Side-chain substitutions in a minibinder against helicase BlpT

A phenylalanine projects from a helix of the Streptococcus helicase BlpT, forming a nonpolar patch with nearby leucines in a site otherwise rich in charged and polar side chains. This protein is the target, and an 89-residue minibinder meets it with its first and third helices. All structures and binding outcomes here are computed predictions, and none comes from an experiment.

Target sequence: MNTVLFQARANRLIEDVLKAFQLDKRGTMDELRLEKHLQEILQVLNESTDINRLTIRLEKFYQNASFLIGLGDVQLSEATKRAWRAYDQFHYDQVKPKLLLHGNTRLG

Starting binder: MSEEEEEKENEEGLLEIPVMSFVVDLFARRIVEAGELNRRSILKAAEFVARMAKKKFKGRLAPEVLDRVVDEKVEEVKEVFLRAAEEAQ

Predicted starting complex, target first:
Amino acid sequence: MNTVLFQARANRLIEDVLKAFQLDKRGTMDELRLEKHLQEILQVLNESTDINRLTIRLEKFYQNASFLIGLGDVQLSEATKRAWRAYDQFHYDQVKPKLLLHGNTRLG
Amino acid sequence: MSEEEEEKENEEGLLEIPVMSFVVDLFARRIVEAGELNRRSILKAAEFVARMAKKKFKGRLAPEVLDRVVDEKVEEVKEVFLRAAEEAQ
Repeated sequence: MNTVLFQARANRLIEDVLKAFQLDKRGTMDELRLEKHLQEILQVLNESTDINRLTIRLEKFYQNASFLIGLGDVQLSEATKRAWRAYDQFHYDQVKPKLLLHGNTRLG
Repeated sequence: MSEEEEEKENEEGLLEIPVMSFVVDLFARRIVEAGELNRRSILKAAEFVARMAKKKFKGRLAPEVLDRVVDEKVEEVKEVFLRAAEEAQ
């Protein structure tokens, strides 16, 4: 998948999460923090064309969001859960493999 | 920003990811091992995790980058646990 398609797909999936979450959020501190992470990664996706930078920033976003969803005071509606699963699948299929390739160091 | 500076920034970002994972994993393990979710145990875990993460990754990142990444992530995890402890009261 080329950089433009990768970036557009990530943007669409994360926008879907944000839009669904904003409709149903309760406004706890952890939910506000999750919303901030979603907004910040969308800004990164709109400002950068470097696939390596995007991949790294998407992984950091994923770790922060997953921590809040799993352990924070965050409740997701069924619609938001479906949107998150779609992004989670994209992250596993496209972001994780690219991260491994970018992190390769030649074995001495 | 030059391509060389961009690549260095990306390499540092790659190394920050395992630091973040280490902090979260170790903090959660310390809380489970303490067997209690209260302010004292959480603050002790935060201090321990910060120290251990900086020790484990010393020399792999610039010291100021390592300190920032560890301290920021420890603070975030600490805040989540502190809020959870307050709600359990």

Each trial alters the template, meaning the best design so far, and is compared with it.

The first trial puts leucine in place of the binder's Lys73, which hydrogen bonds from helix 3 to the target's Asn64. Here is what the substitution does: it lowers predicted affinity. The variant cannot be placed on the target with confidence. Leucine's side chain cannot hydrogen bond, which may be the cost.

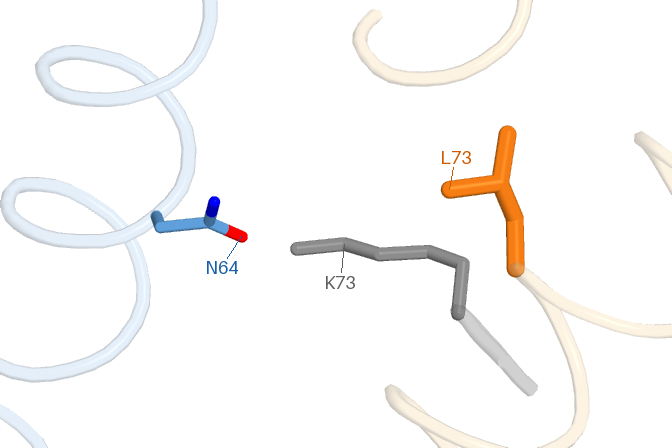
Leucine in place of Lys73 near the target's Asn64, with the old side chain gray, the new one orange and target residues blue. Dashes in these pictures mark polar contacts in a single prediction; only those that persist from model to model count as bonds in the text.

Next comes aspartate in place of Glu6, a helix 1 residue close to the like charge of the target's Asp50. Once this is made, the modelled interaction is about as strong as the template's. Asp6 forms a salt bridge with the target's Arg53, while the binder's Leu14 loses contact with the target's Leu99. These changes may offset each other, and Glu6 stays.

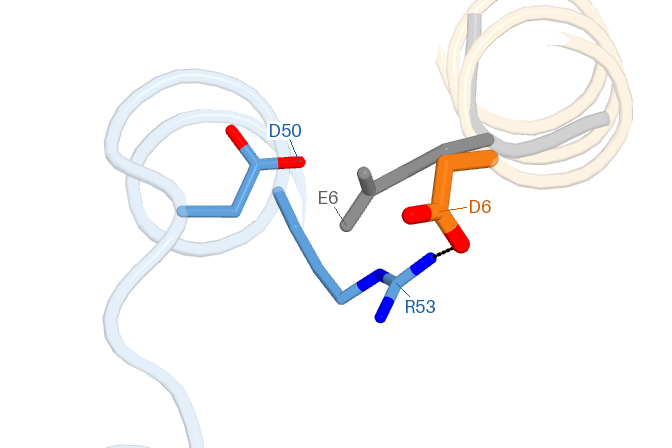
Aspartate in place of Glu6, with the target's Asp50 and Arg53.

Isoleucine in place of Val80 enlarges a helix 3 side chain resting on the target's Phe67 and Leu71. This is predicted to render the binder less potent, and no reliable bound arrangement emerges. Both residues are nonpolar and branched, so there may simply be no room for another carbon.

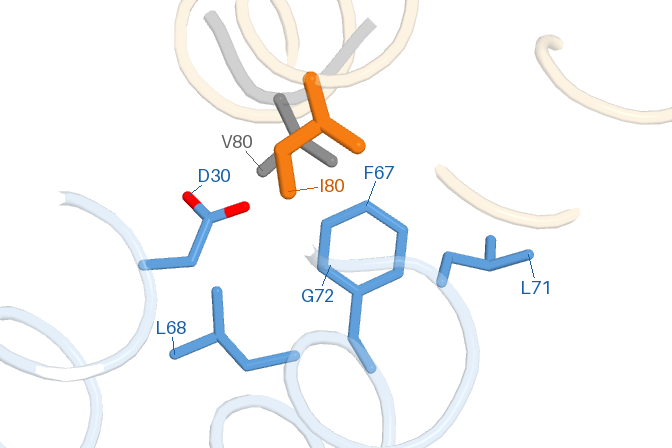
Isoleucine in place of Val80, with the target's Phe67, Leu68 and Leu71.

Serine in place of Lys73 offers a short polar group where lysine bonds to the target's Asn64. The computed binding call is a loss, with the binder's position uncertain. Taken with the leucine result, this suggests that the contact needs reach as well as polarity.

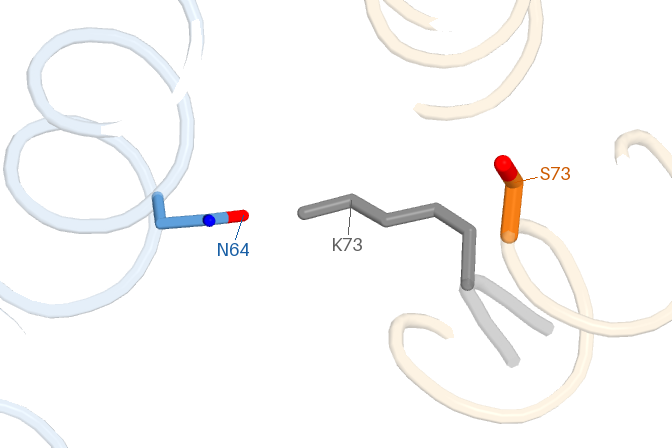
Serine in place of Lys73, with the target's Asn64.

On helix 1, valine goes in place of Leu14, which nestles among the target's Ile56, Leu99, His102 and Gly103. Predicted binding comes out far weaker than for the template, and the complex is too uncertain to read. Valine is shorter and less suited to a helix, so it may both underfill the patch and unsettle the backbone.

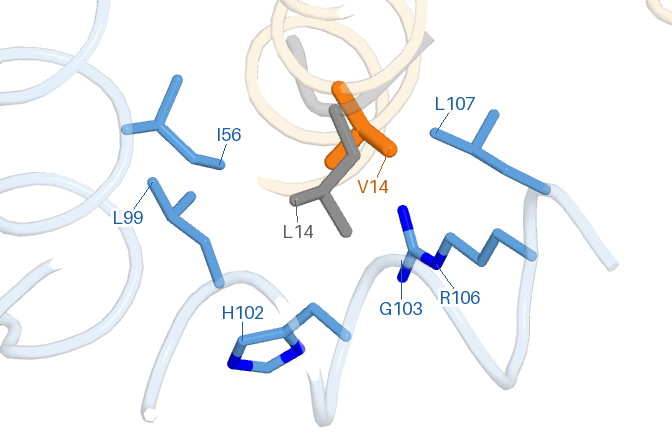
Valine in place of Leu14, with the target's Ile56, Leu99, His102 and Gly103.

Tryptophan in place of Glu76 puts a bulky double ring where helix 3 hydrogen bonds to the target's His37. In this variant, the modelled interaction is weakened. There are no trustworthy contacts to inspect, but the ring system may be too large for the space.

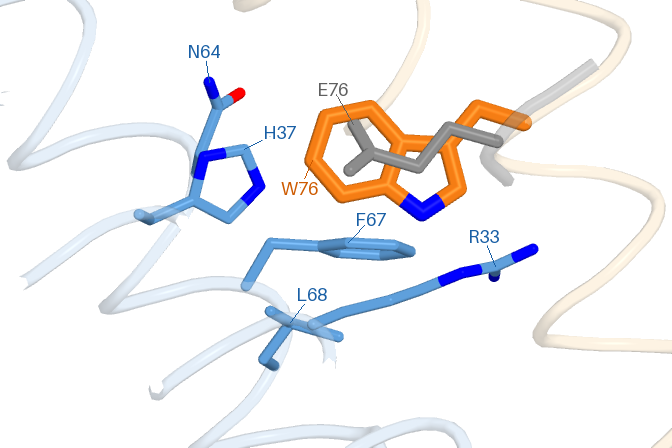
Tryptophan in place of Glu76, with the target's Arg33, His37, Asn64, Phe67 and Leu68.

A paired trial puts serine in place of Asn10 and asparagine in place of Glu87. On helix 1, Asn10 hydrogen bonds to the target's Asp50 and touches its Asn52 and Ile56; on helix 3, Glu87 lies near the target's Asp73. What the pair does is lower predicted affinity sharply, leaving no dependable placement. Serine may be too short to keep Asn10's contacts, but neither substitution can be blamed alone.

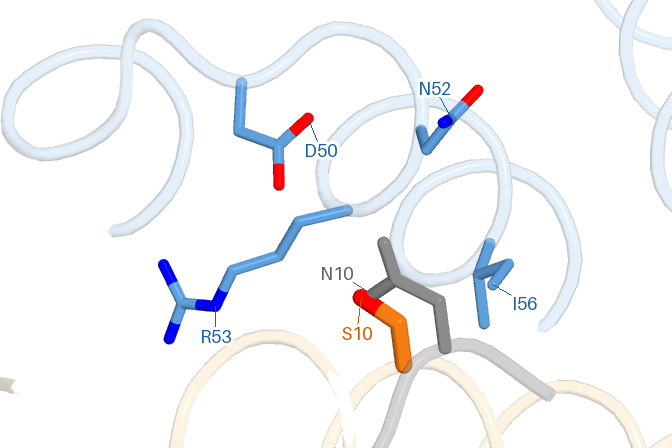
Serine in place of Asn10, with the target's Asp50, Asn52, Arg53 and Ile56.

Still on the starting design, arginine in place of Glu87 reverses the charge facing the target's Asp73. Once this is made, the predicted interaction is greatly strengthened. Arg87 lies against Asp73 and forms a salt bridge with it. Turning repulsion into attraction apparently outweighs the loss of Glu16's packing against the target's Lys60 and Glu79's salt bridge to the target's Arg33. This variant becomes the template.

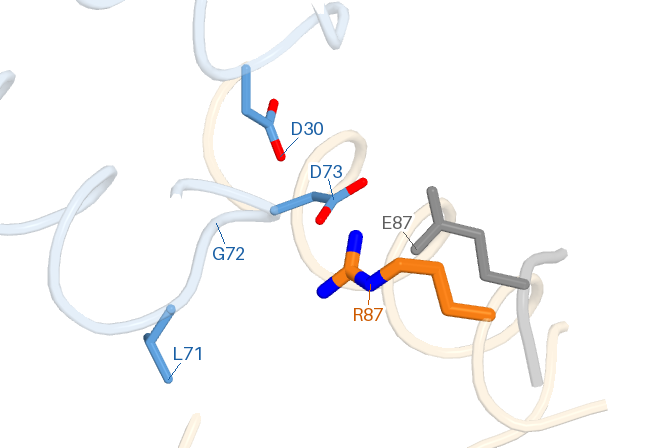
Arginine in place of Glu87, with the target's Leu71, Gly72 and Asp73.

Tryptophan now goes in place of Ile17 on helix 1. In this template, the isoleucine touches the target's Glu59, Lys60 and Gln63, with a backbone hydrogen bond to the last. The substitution is expected to render the binder far less potent. No clear binding mode appears, perhaps because so large a ring holds the helices apart.

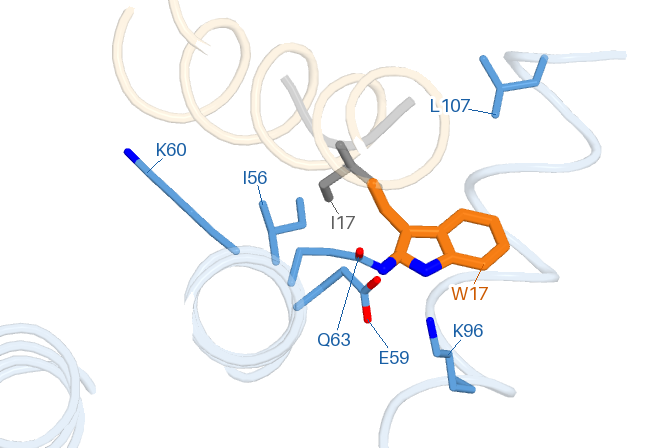
Tryptophan in place of Ile17, with the target's Ile56, Glu59, Lys60 and Gln63.

Glutamine in place of the same Ile17 is combined with histidine in place of Phe81, a helix 3 residue that only grazes the target's Leu71. The computed call is a large loss, without a credible bound structure. Both substitutions make nonpolar positions more polar, which could discourage burial, though their effects cannot be separated.

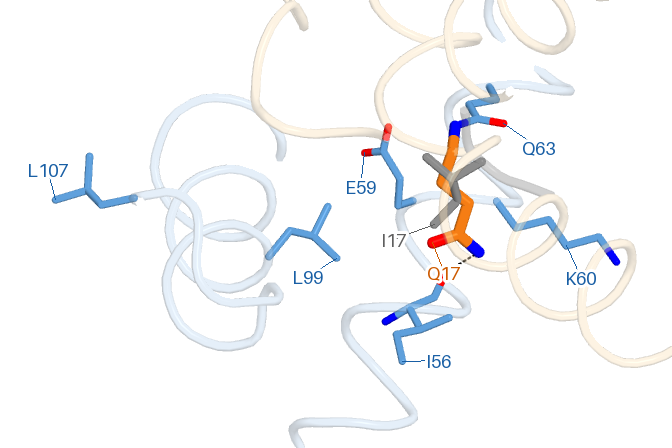
Glutamine in place of Ile17, with the target's Glu59, Lys60, Gln63 and Leu99.

Methionine in place of Ile17 presents a flexible nonpolar chain to the same stretch of target helix. Modelled binding comes out far weaker than for the template, and the binder's placement is again unresolved. Nonpolar character alone seems insufficient: all the variants here are consistent with a need for isoleucine's compact, branched shape.

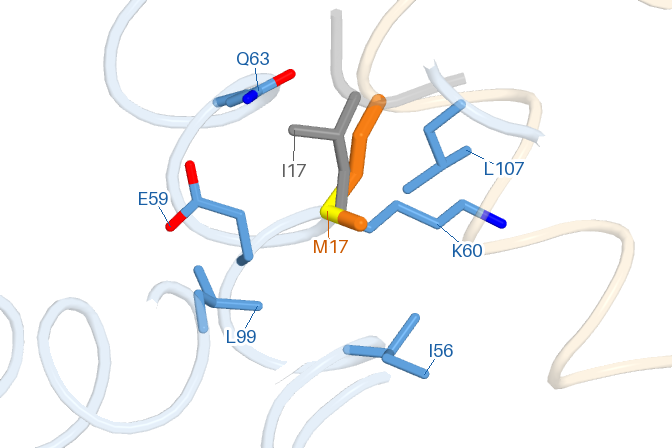
Methionine in place of Ile17, with the target's Glu59, Lys60, Gln63 and Leu99.

Another pair puts tyrosine in place of Pro18, which touches the target's Leu107 from helix 1, and lysine in place of Arg87, the partner of the target's Asp73. In this variant, the predicted interaction is greatly weakened. Yet Tyr18 still meets Leu107, Lys87 keeps the salt bridge, and the binder's Glu11 and Glu79 gain bridges to the target's Arg106 and Arg33, respectively. Arginine's packing against Asp73 is gone, but the contacts do not explain so large a drop.

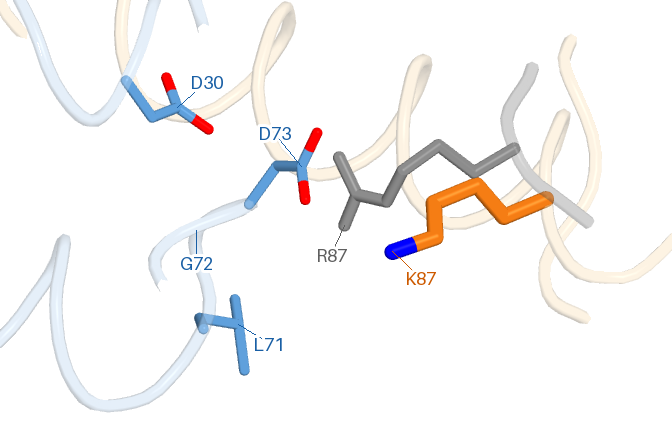
Lysine in place of Arg87, with the target's Leu71, Gly72 and Asp73.

Tyrosine in place of Phe81 adds a hydroxyl to the ring that brushes the target's Leu71. Here is what that does: it raises predicted affinity. Tyr81 settles against Leu71, and the binder's Glu11 gains a salt bridge with the target's Arg106. Keeping a six-membered ring while seating it more closely may account for the gain. Tyr81 joins Arg87 in the template.

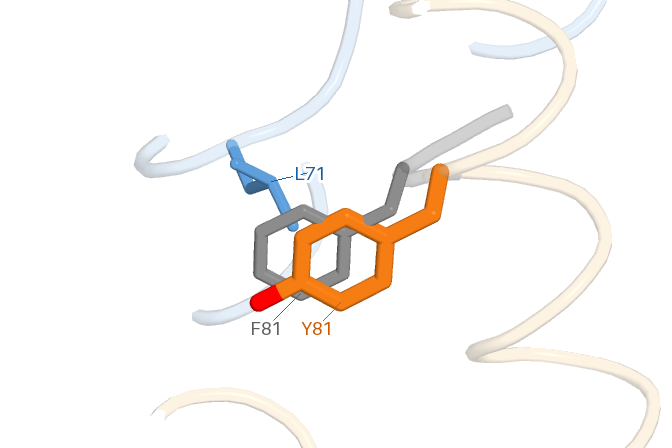
Tyrosine in place of Phe81, with the target's Leu71.

Phenylalanine goes in place of Glu76, which by now forms a salt bridge with the target's Arg33. Once this is made, the modelled interaction is strengthened. The ring lies among the target's Arg33, Asn64, Phe67 and Leu68, probably filling a space that tryptophan, tried on an earlier template, would overfill.

Other contacts shift too. The binder's Glu9 gains a salt bridge to the target's Arg57, Ile17 regains its backbone bond to the target's Gln63, and Met20 moves from the target's Lys60 to Gln63. Hydrogen bonds from the binder's Asn10 and Lys73 to Asp50 and Asn64 disappear, so they seem dispensable in this setting. Phe76 is carried forward.

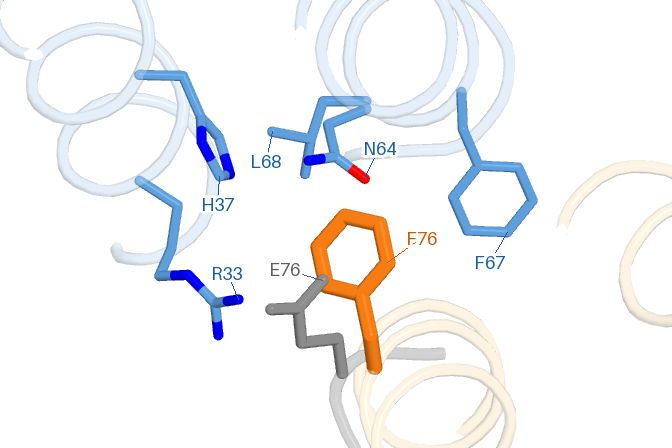
Phenylalanine in place of Glu76, with the target's Arg33, Asn64, Phe67 and Leu68.

Glutamate in place of Val32 adds a charge at a helix 1 position with no lasting target contact. This is predicted to leave the binder about equally potent. The glutamate finds no steady partner either, presumably being too far from the interface, and the template keeps valine.

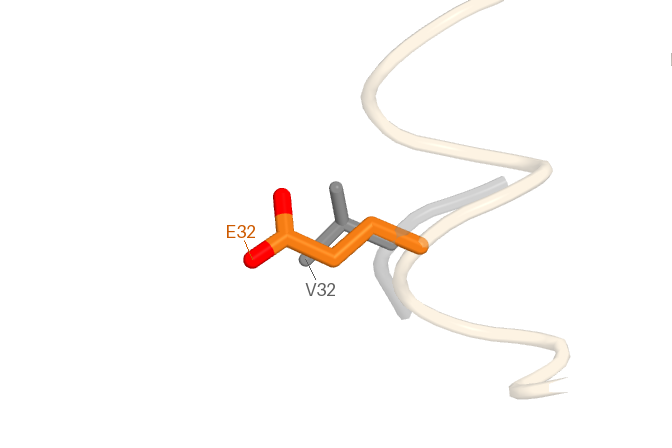
Glutamate in place of Val32, with no target residue close enough to draw.

Leucine in place of Glu6, near the target's Asp50, comes with valine in place of Ile42, a helix 2 residue without a steady target contact. The computed call is a gain, and both are kept. Leu6 rests against the target's Asp50 and Arg53, while the binder's Glu9 and Glu16 gain packing against the target's Arg53 and Lys60. Val42 stays out of contact. Leucine removes a negative charge that aspartate retained, a plausible explanation, although the trial does not isolate it.

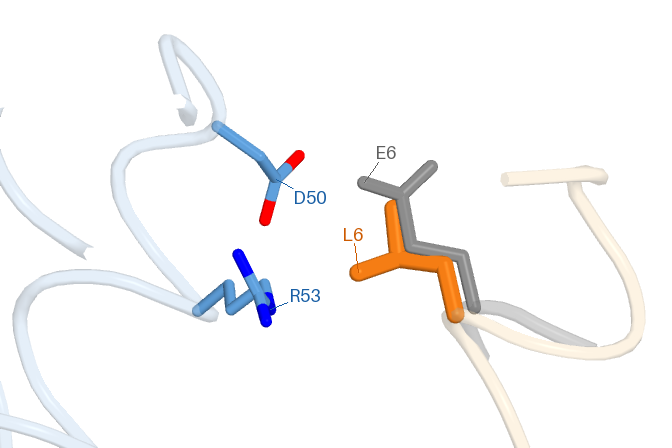
Leucine in place of Glu6, with the target's Asp50 and Arg53.

The best design overall carries Leu6, Val42, Phe76, Tyr81 and Arg87. Its interface is modelled with confidence, and its predicted binding is far better than that of the starting design.

Final binder: MSEEELEKENEEGLLEIPVMSFVVDLFARRIVEAGELNRRSVLKAAEFVARMAKKKFKGRLAPEVLDRVVDEKVEFVKEVYLRAAERAQ

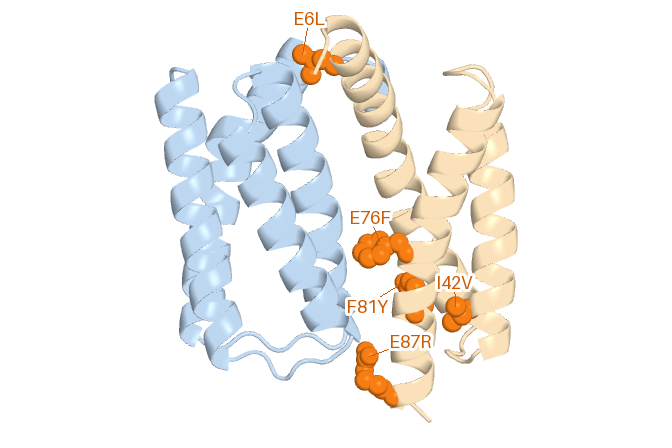
The whole final complex, with the target pale blue, the binder pale orange and side chains that differ from the start as orange spheres.

Against this target, the predictions favor a helix 3 that covers the patch around the target's Phe67, Leu68 and Leu71 with closely sized side chains: phenylalanine at 76, valine at 80 and tyrosine at 81. They prefer lysine to leucine or serine at 73. They strongly favor arginine over glutamate at 87, where in the final model it lies against the target's Asp73 and hydrogen bonds to the backbone of its Leu71.

On helix 1, they favor leucine at 14 and isoleucine at 17 against the surface around the target's Ile56, and possibly an uncharged residue at 6. The best design also keeps glutamates at 9 and 16 facing the target's Arg53, Arg57 and Lys60. The things to avoid are negative charge beside the target's aspartates, excess bulk at binder positions 76 and 80, a shorter side chain at 14, and a change of shape at 17.